The target is a DUF3630 domain-containing protein from Pseudomonas.

Target sequence: MKQLEFEKVGDINSFFPYLCVYFKGESEPFMDVGISEKGVIEFTFYPSKKNVVLSISQWEELSARAQVFLMAELRNKEFE

Starting nanobody, numbered sequentially along the chain: QVQLQESGGGLVQAGGSLRLSCAASERTFSLSVMGWFRQGPGKEREFAAAIILSGGSTYYADSVKGRFTISRDNDKNTVYLQMNSLKPDDTAVYYCAAAEFGLDDDGGLRLIDKYWGQGTQVTVSS

The predicted pose of the binder on its target:
Amino acid sequence: MKQLEFEKVGDINSFFPYLCVYFKGESEPFMDVGISEKGVIEFTFYPSKKNVVLSISQWEELSARAQVFLMAELRNKEFE
Amino acid sequence: QVQLQESGGGLVQAGGSLRLSCAASERTFSLSVMGWFRQGPGKEREFAAAIILSGGSTYYADSVKGRFTISRDNDKNTVYLQMNSLKPDDTAVYYCAAAEFGLDDDGGLRLIDKYWGQGTQVTVSS
């Protein structure tokens, strides 16, 4: 299983950047981690002719990096 | 209310080591993750390292993998960042951060609360 690599990408059409996820050595991401307008983590898997296969350890890394990304990009809800 | 206090920053020569500490002022039982972010001169704040508190799993930015190690003292409300093989590019203010996550009504994962320390300066000279 190839290592996962993560790249934060800005989007001028969105309030939040998204976190692109790559298999190491590949030039195209297979998914991204985004933040919905409700402040919720969303995983978007891109269409592909091949199955995307993740080990349980890769899944755990993805989940953890999504949590870190949410922590970095969202403000607390102290004003609600 | 959690308050985070960093310590251990300073001036070090390239190739040297530093150990940062982050002490939480209150219980952290509700916290899901603690970690370190850094902001270099003229740069955006970036993720460096994180530890998932329930299982102790650790995760690192690619730029620090193999050189930095995050750990937690289970008997204390303290996390550490051991920084080895330091480079001038590691010069930054390092911020401790902690977050509590929960589920919304639809089962989506969301941030409940987030806490930041005041930061500690690390300067790596050549």

All structures and binding effects described here were predicted by computer, and none was measured.

The first trial made L111->I in the binder's CDR3, where the leucine rested against the target's helical residues L70 and L74. The swap was computed to be neutral, and the starting design remained the current lead. The variant could not be placed reliably on the target, so the isoleucine's contacts were unknown.

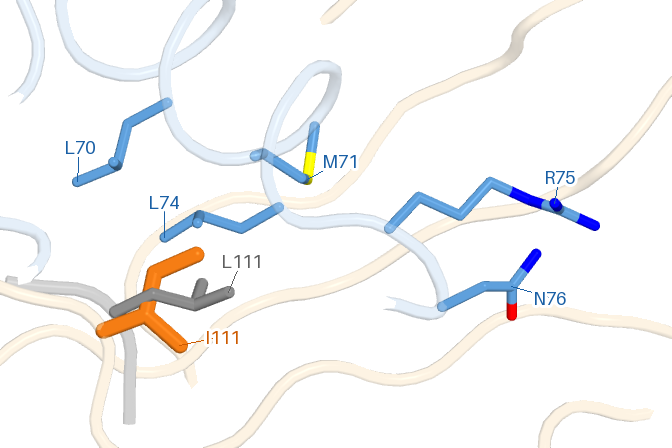
L111->I near target L70, M71 and L74, with the old side chain in gray, the new one in orange and target residues in blue. Here and below, any dashes link polar atoms that lie close in one sampled model; the text follows the consensus of the predictions, so the two can differ.

Next, D113->K reversed the charge of a CDR3 residue that had no consistent contact with the target. This too was computed to make little difference and was not kept. The binding geometry was uncertain, leaving no evidence that the lysine had found a partner.

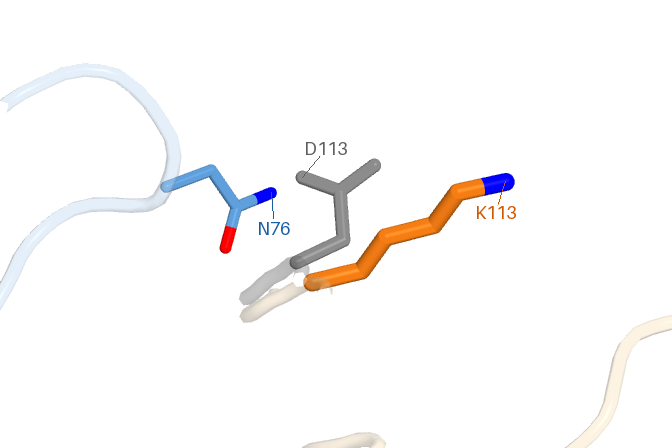
D113->K, shown with target N76.

D113->E kept the negative charge at that same uninvolved position and lengthened the side chain. The computed effect was again neutral, and the current lead stood. The glutamate only grazed target N76. With both replacements tolerated, position 113 probably contributed little to the interface.

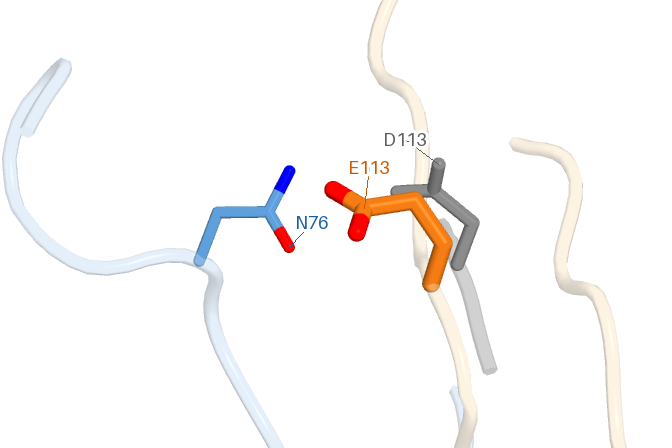
D113->E beside target N76.

In CDR2, A50->I enlarged an alanine that just reached target V68. The mutation was computed to be favorable, and this design became the current lead. The isoleucine settled against V68, while the binder's I52 lost its contact with target A64. Covering more of the nonpolar valine plausibly outweighed that loss in this version of the interface.

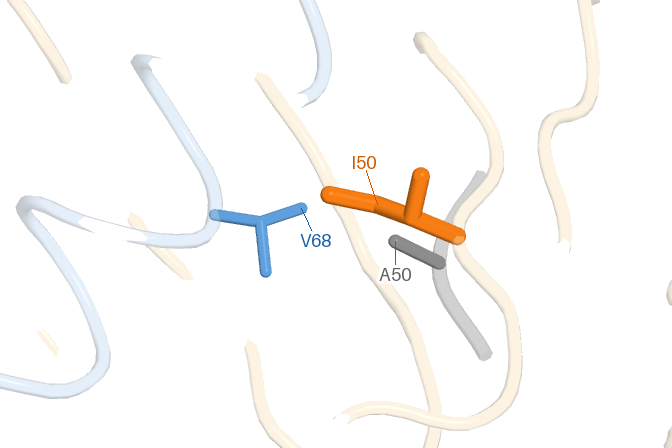
A50->I next to target V68.

The fifth trial combined two CDR3 mutations, A99->V/K114->Y. The alanine lay against target M71, and the lysine hydrogen-bonded to the backbone of target M71 and L74 while leaning on R75. Together they were computed to be strongly unfavorable and were dropped. No dependable model of the complex emerged, and this trial alone could not divide the blame.

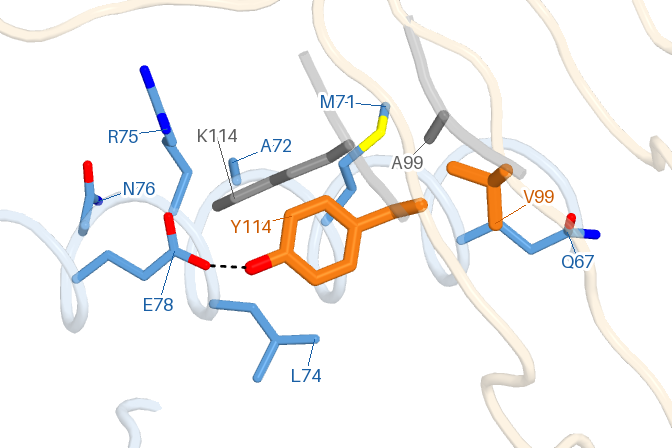
A99->V/K114->Y, with target residues including M71, L74, R75 and E78.

K114->Y was then tried by itself, replacing the lysine that bonded to the target's M71 and L74 backbone. It was computed to be unfavorable, though less so than the pair, and was set aside. The tyrosine lay along target M71, L74, R75 and E78 and hydrogen-bonded to E78, but both backbone bonds were gone. In this setting, the new contacts apparently did not repay that loss. The comparison also suggested that A99->V had added to the previous trial's damage.

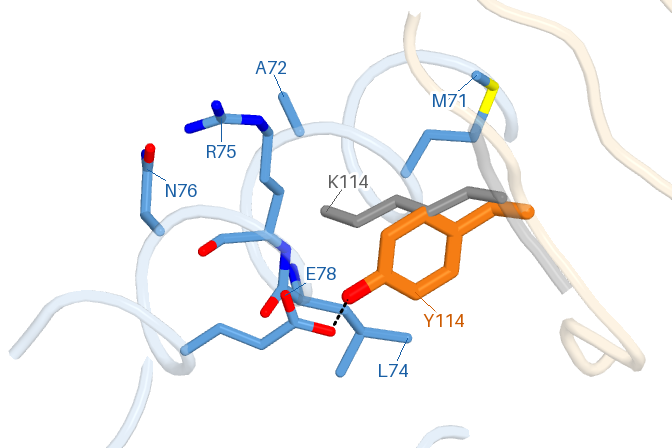
K114->Y among target M71, L74, R75 and E78.

R110->S shortened a CDR3 arginine that sat against target V40 and donated a hydrogen bond to the backbone of target K38. The change was computed to be unfavorable, so the arginine stayed. Serine made only glancing contact with target G39, V40 and L70. It was probably too short either to cover the valine or to reach the backbone beyond it.

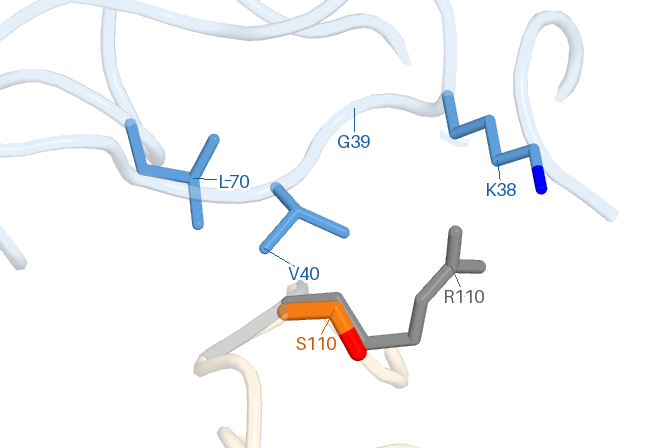
R110->S with target K38, G39, V40 and L70.

Elsewhere in CDR3, F101->L replaced an aromatic ring that lay against target Q67 and L70. The computed effect was strongly unfavorable, and the mutation was discarded. With no trustworthy placement to inspect, one could only infer that this part of the helix suited a broad, flat ring better than a smaller aliphatic group.

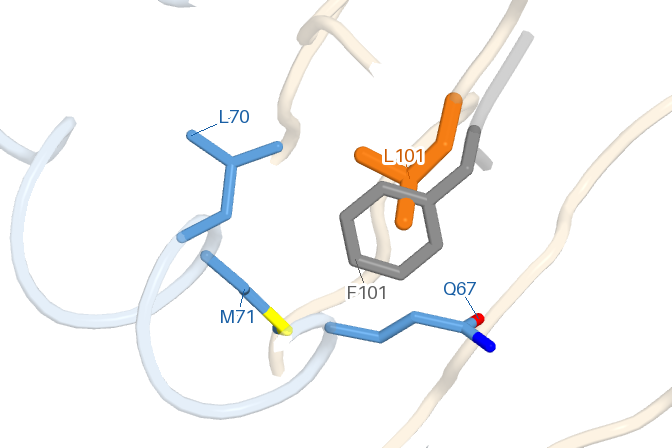
F101->L near target Q67, L70 and M71.

L109->I altered a CDR3 residue with two roles. Its backbone hydrogen-bonded to the backbone of I41, in a target strand, and its side chain touched both I41 and the helix residue Q67. This was computed to be unfavorable and was not adopted. Isoleucine preserved the backbone bond and the I41 contact but lost Q67. Leucine branches farther from the backbone, which may have let it span strand and helix.

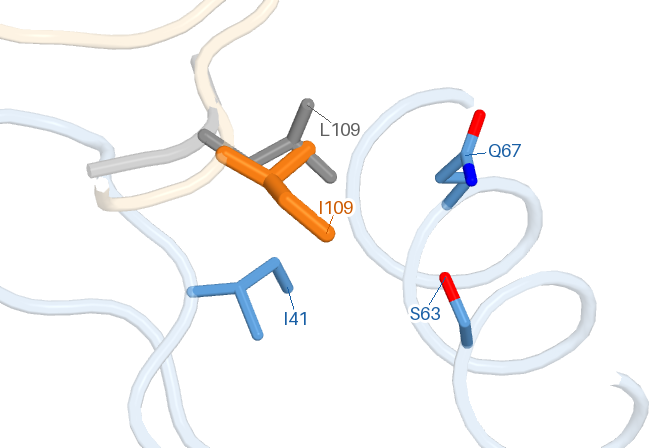
L109->I with target I41, S63 and Q67.

The tenth trial paired L31->Y/G108->S. The leucine, in CDR1, had no regular contact with the target, and the glycine, in CDR3, brushed target V40. The pair was computed to be highly unfavorable, leaving the current lead in place. The complex could not be modelled with confidence. Glycine may have allowed a loop shape that serine resisted, but neither mutation was tested separately.

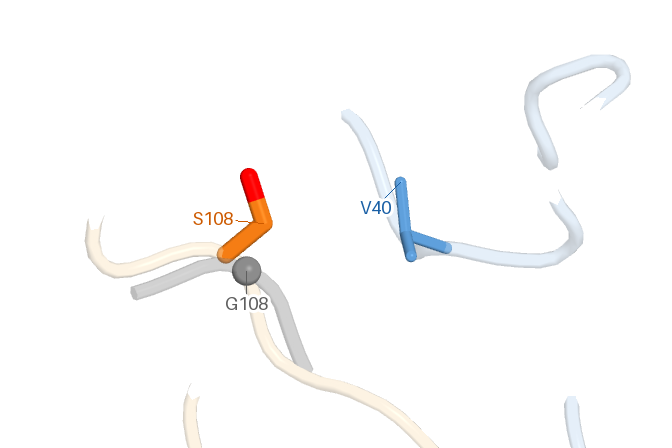
G108->S beside target V40.

L109->V put a shorter side chain in place of the leucine bridging target I41 and Q67. It was computed to be strongly unfavorable and was rejected. Its contacts could not be established, but valine branches close to the backbone, like isoleucine, and has even less reach. That fitted the idea that this position needed to extend to the helix.

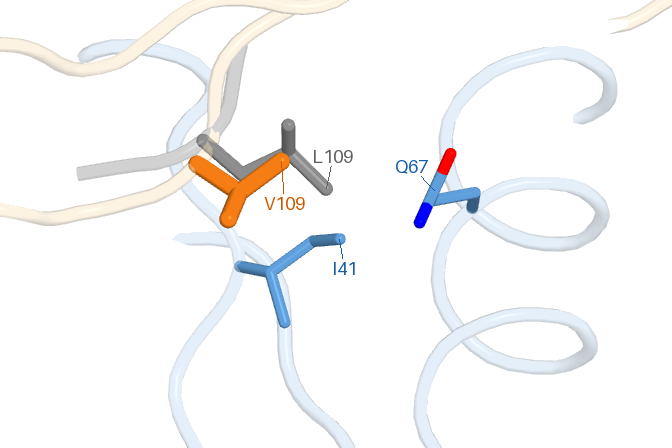
L109->V with target I41 and Q67.

With A98->K, a small CDR3 residue in faint contact with target M71 became long and positively charged. The computed result was sharply unfavorable, and the alanine was retained. No convincing binding arrangement was found. The lysine may have crowded the base of the loop, although so slight an original contact did not explain the size of the effect.

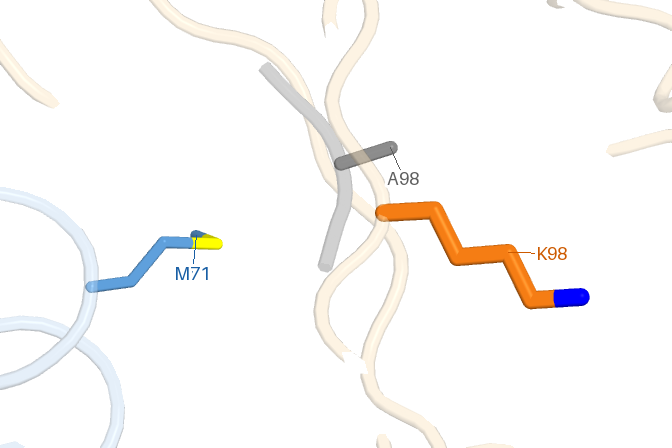
A98->K near target M71.

Its neighbor changed next, with A99->T replacing the alanine that sat against target M71. This was also computed to be strongly unfavorable and went no further. The variant had no reliable docked structure. Threonine and the valine tried earlier have similar branched shapes but differ in polarity, so lack of room beside M71 was the likelier shared problem.

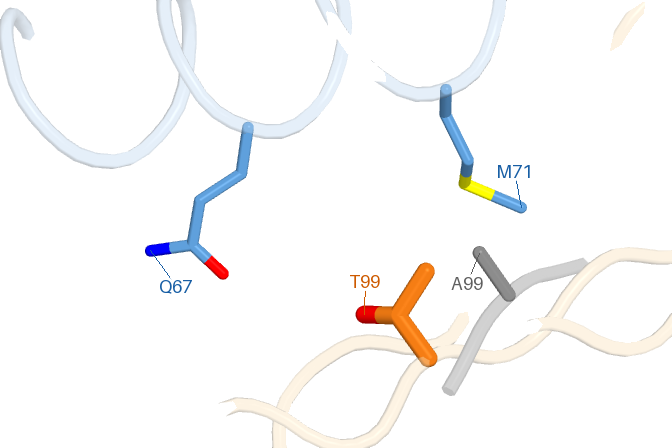
A99->T with target Q67 and M71.

The fourteenth trial joined L111->I/K114->Y. The leucine contacted target L70 and L74, while the lysine touched R75 and bonded to the backbone of M71 and L74. The combination was computed to be strongly favorable and became the current lead, with I50 still in place. I111 now touched target M71 as well as L70 and L74. Y114 lay along L74, R75 and E78, hydrogen-bonding to both E78 and the L74 backbone. Elsewhere, the binder's R45 gained contact with target R75 and a hydrogen bond to N76, and the binder's F101 picked up target M71 as F37 lost it.

Separately, L111->I had been computed as neutral in the starting design and K114->Y as unfavorable in the I50 design. The benefit therefore seemed to depend on the combination. Isoleucine may have shifted the loop enough for tyrosine to make the L74 backbone bond it had lacked on its own.

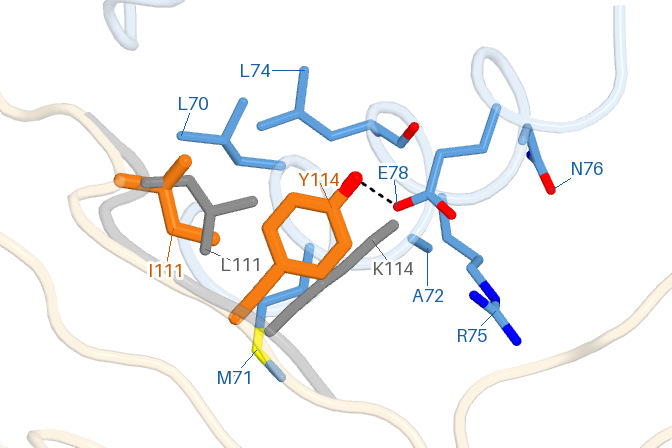
L111->I/K114->Y along target L70, M71, L74, R75 and E78.

I50->A then reversed the earlier CDR2 mutation, removing the isoleucine that rested on target V68. The reversal was computed to be favorable, giving a new current lead that kept I111 and Y114. Alanine hardly reached V68, but the binder's I52 regained target A64. Around target M71, the binder's F37 and A97 made contact while V33 and F101 drew away. The preferred size at position 50 evidently depended on context, and with CDR3 altered, the smaller residue may have let the helix sit better against the nanobody.

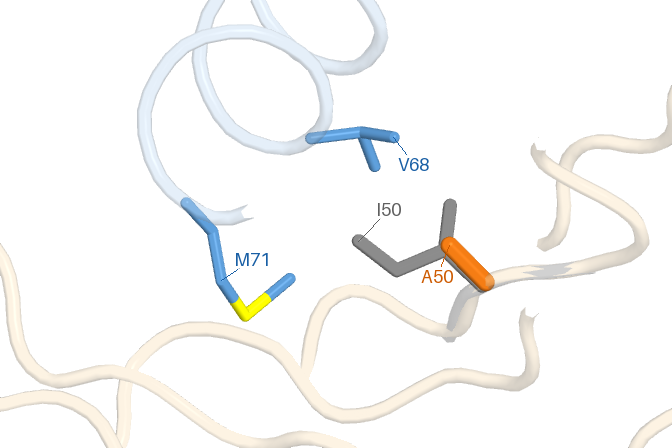
I50->A with target V68 and M71.

A97->L/F101->L changed two CDR3 residues, an alanine against target M71 and the phenylalanine against Q67 and L70. The pair was computed to be highly unfavorable and was not carried forward. The model gave no dependable contacts. Since F101->L alone had been very costly in an earlier design, this said little about leucine at 97.

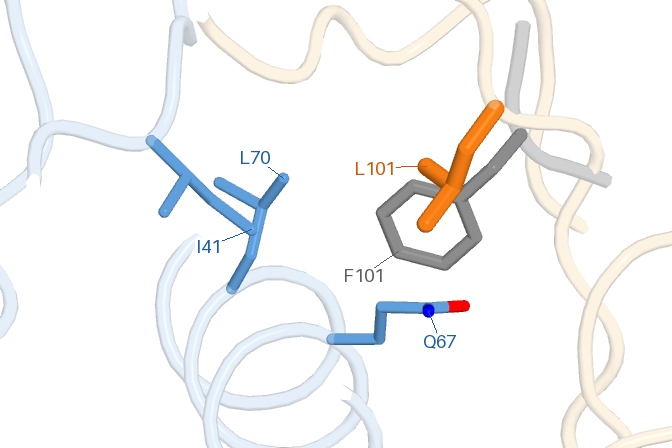
F101->L with target I41, Q67 and L70.

Back in CDR2, Y59->W enlarged a tyrosine that lay across target E60, E61 and A64. Its computed effect was strongly unfavorable, so the tyrosine remained. The binder's position became uncertain. Tryptophan's double ring may have been too bulky here, or a poorer match than tyrosine for a surface flanked by glutamates.

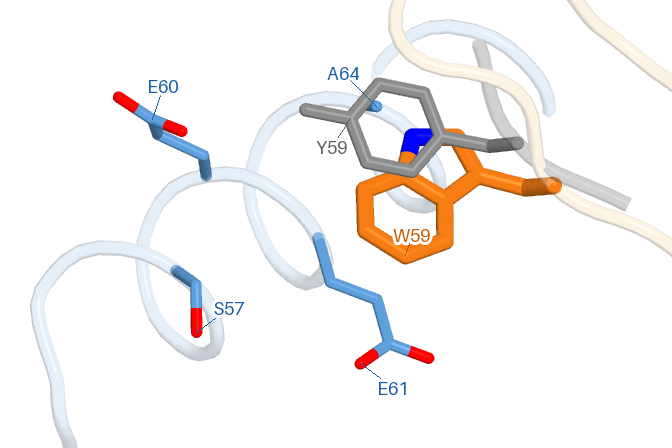
Y59->W near target E60, E61 and A64.

L109->Q/I111->F replaced the leucine spanning target I41 and Q67 and the isoleucine touching L70, M71 and L74. This pair was computed to be strongly unfavorable as well and was abandoned, with no credible complex to examine. Glutamine may have been too polar against I41, or phenylalanine too large against the helix, but the two effects could not be separated.

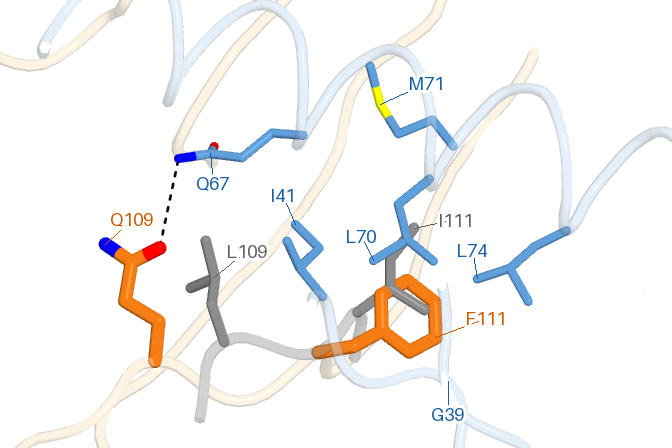
L109->Q/I111->F, with target residues including I41, Q67, L70 and L74.

In F101->S/L109->I, the ring against target Q67 and L70 was removed along with the leucine contacting I41 and Q67. The outcome was computed to be strongly unfavorable, and the current lead held. S101 hydrogen-bonded to Q67 but no longer covered L70. I109 kept its backbone bond and contact with I41 while again missing Q67, and the binder's I111 lost target M71. A new hydrogen bond was apparently poor compensation for the combined loss of close packing.

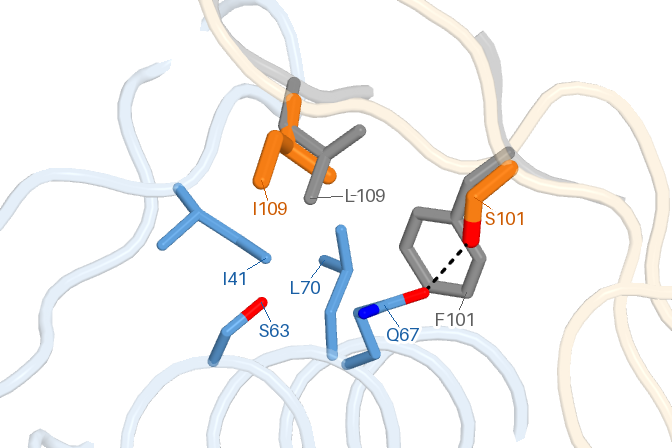
F101->S/L109->I with target I41, Q67 and L70.

The best design overall came from the fifteenth trial and differed from the start only by L111->I/K114->Y. It was computed to be much more favorable than the starting nanobody, and its interface was predicted with confidence.

Final sequence: QVQLQESGGGLVQAGGSLRLSCAASERTFSLSVMGWFRQGPGKEREFAAAIILSGGSTYYADSVKGRFTISRDNDKNTVYLQMNSLKPDDTAVYYCAAAEFGLDDDGGLRIIDYYWGQGTQVTVSS

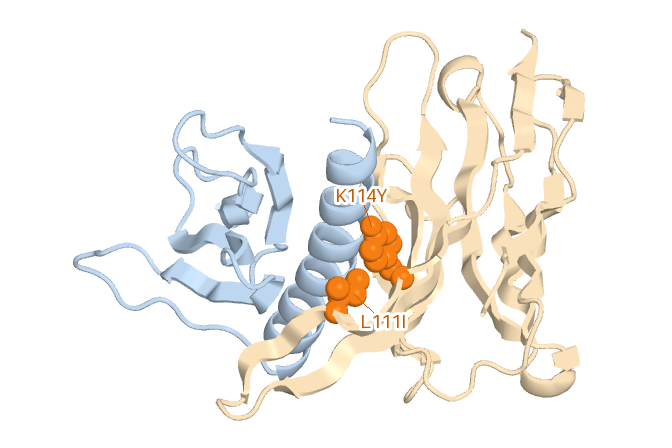
The final complex, with the target in pale blue, the binder in pale orange and side chains that differ from the start as orange spheres.

For this target, the predictions favored close, largely nonpolar coverage of the helix face running through A64, V68, L70, M71 and L74. On the binder, that meant an aromatic F101 against Q67 and L70, a small A99 beside M71, and I111 together with Y114, whose hydrogen-bonding ability suited the helix's far end at L74 and E78. Along the target's strand, they favored leucine at 109, pairing with the I41 backbone while reaching Q67, and a long arginine at 110 over V40. Tyrosine was preferred to tryptophan at 59, and alanine to isoleucine at 50 once I111 and Y114 were present.

The binder's framework also carried much of the modelled interface, though it was never mutated. F37, F47 and W116 lined the helix, R45 hydrogen-bonded to target A72 and N76, and E44 formed a salt bridge with target K8.

The predictions argued against larger residues at binder positions 98 and 99, smaller ones at 101 and 110, and branching near the backbone at 109, while charge at 113 mattered little. They also favored judging positions 50, 111 and 114 together, because the computed value of each depended on the others.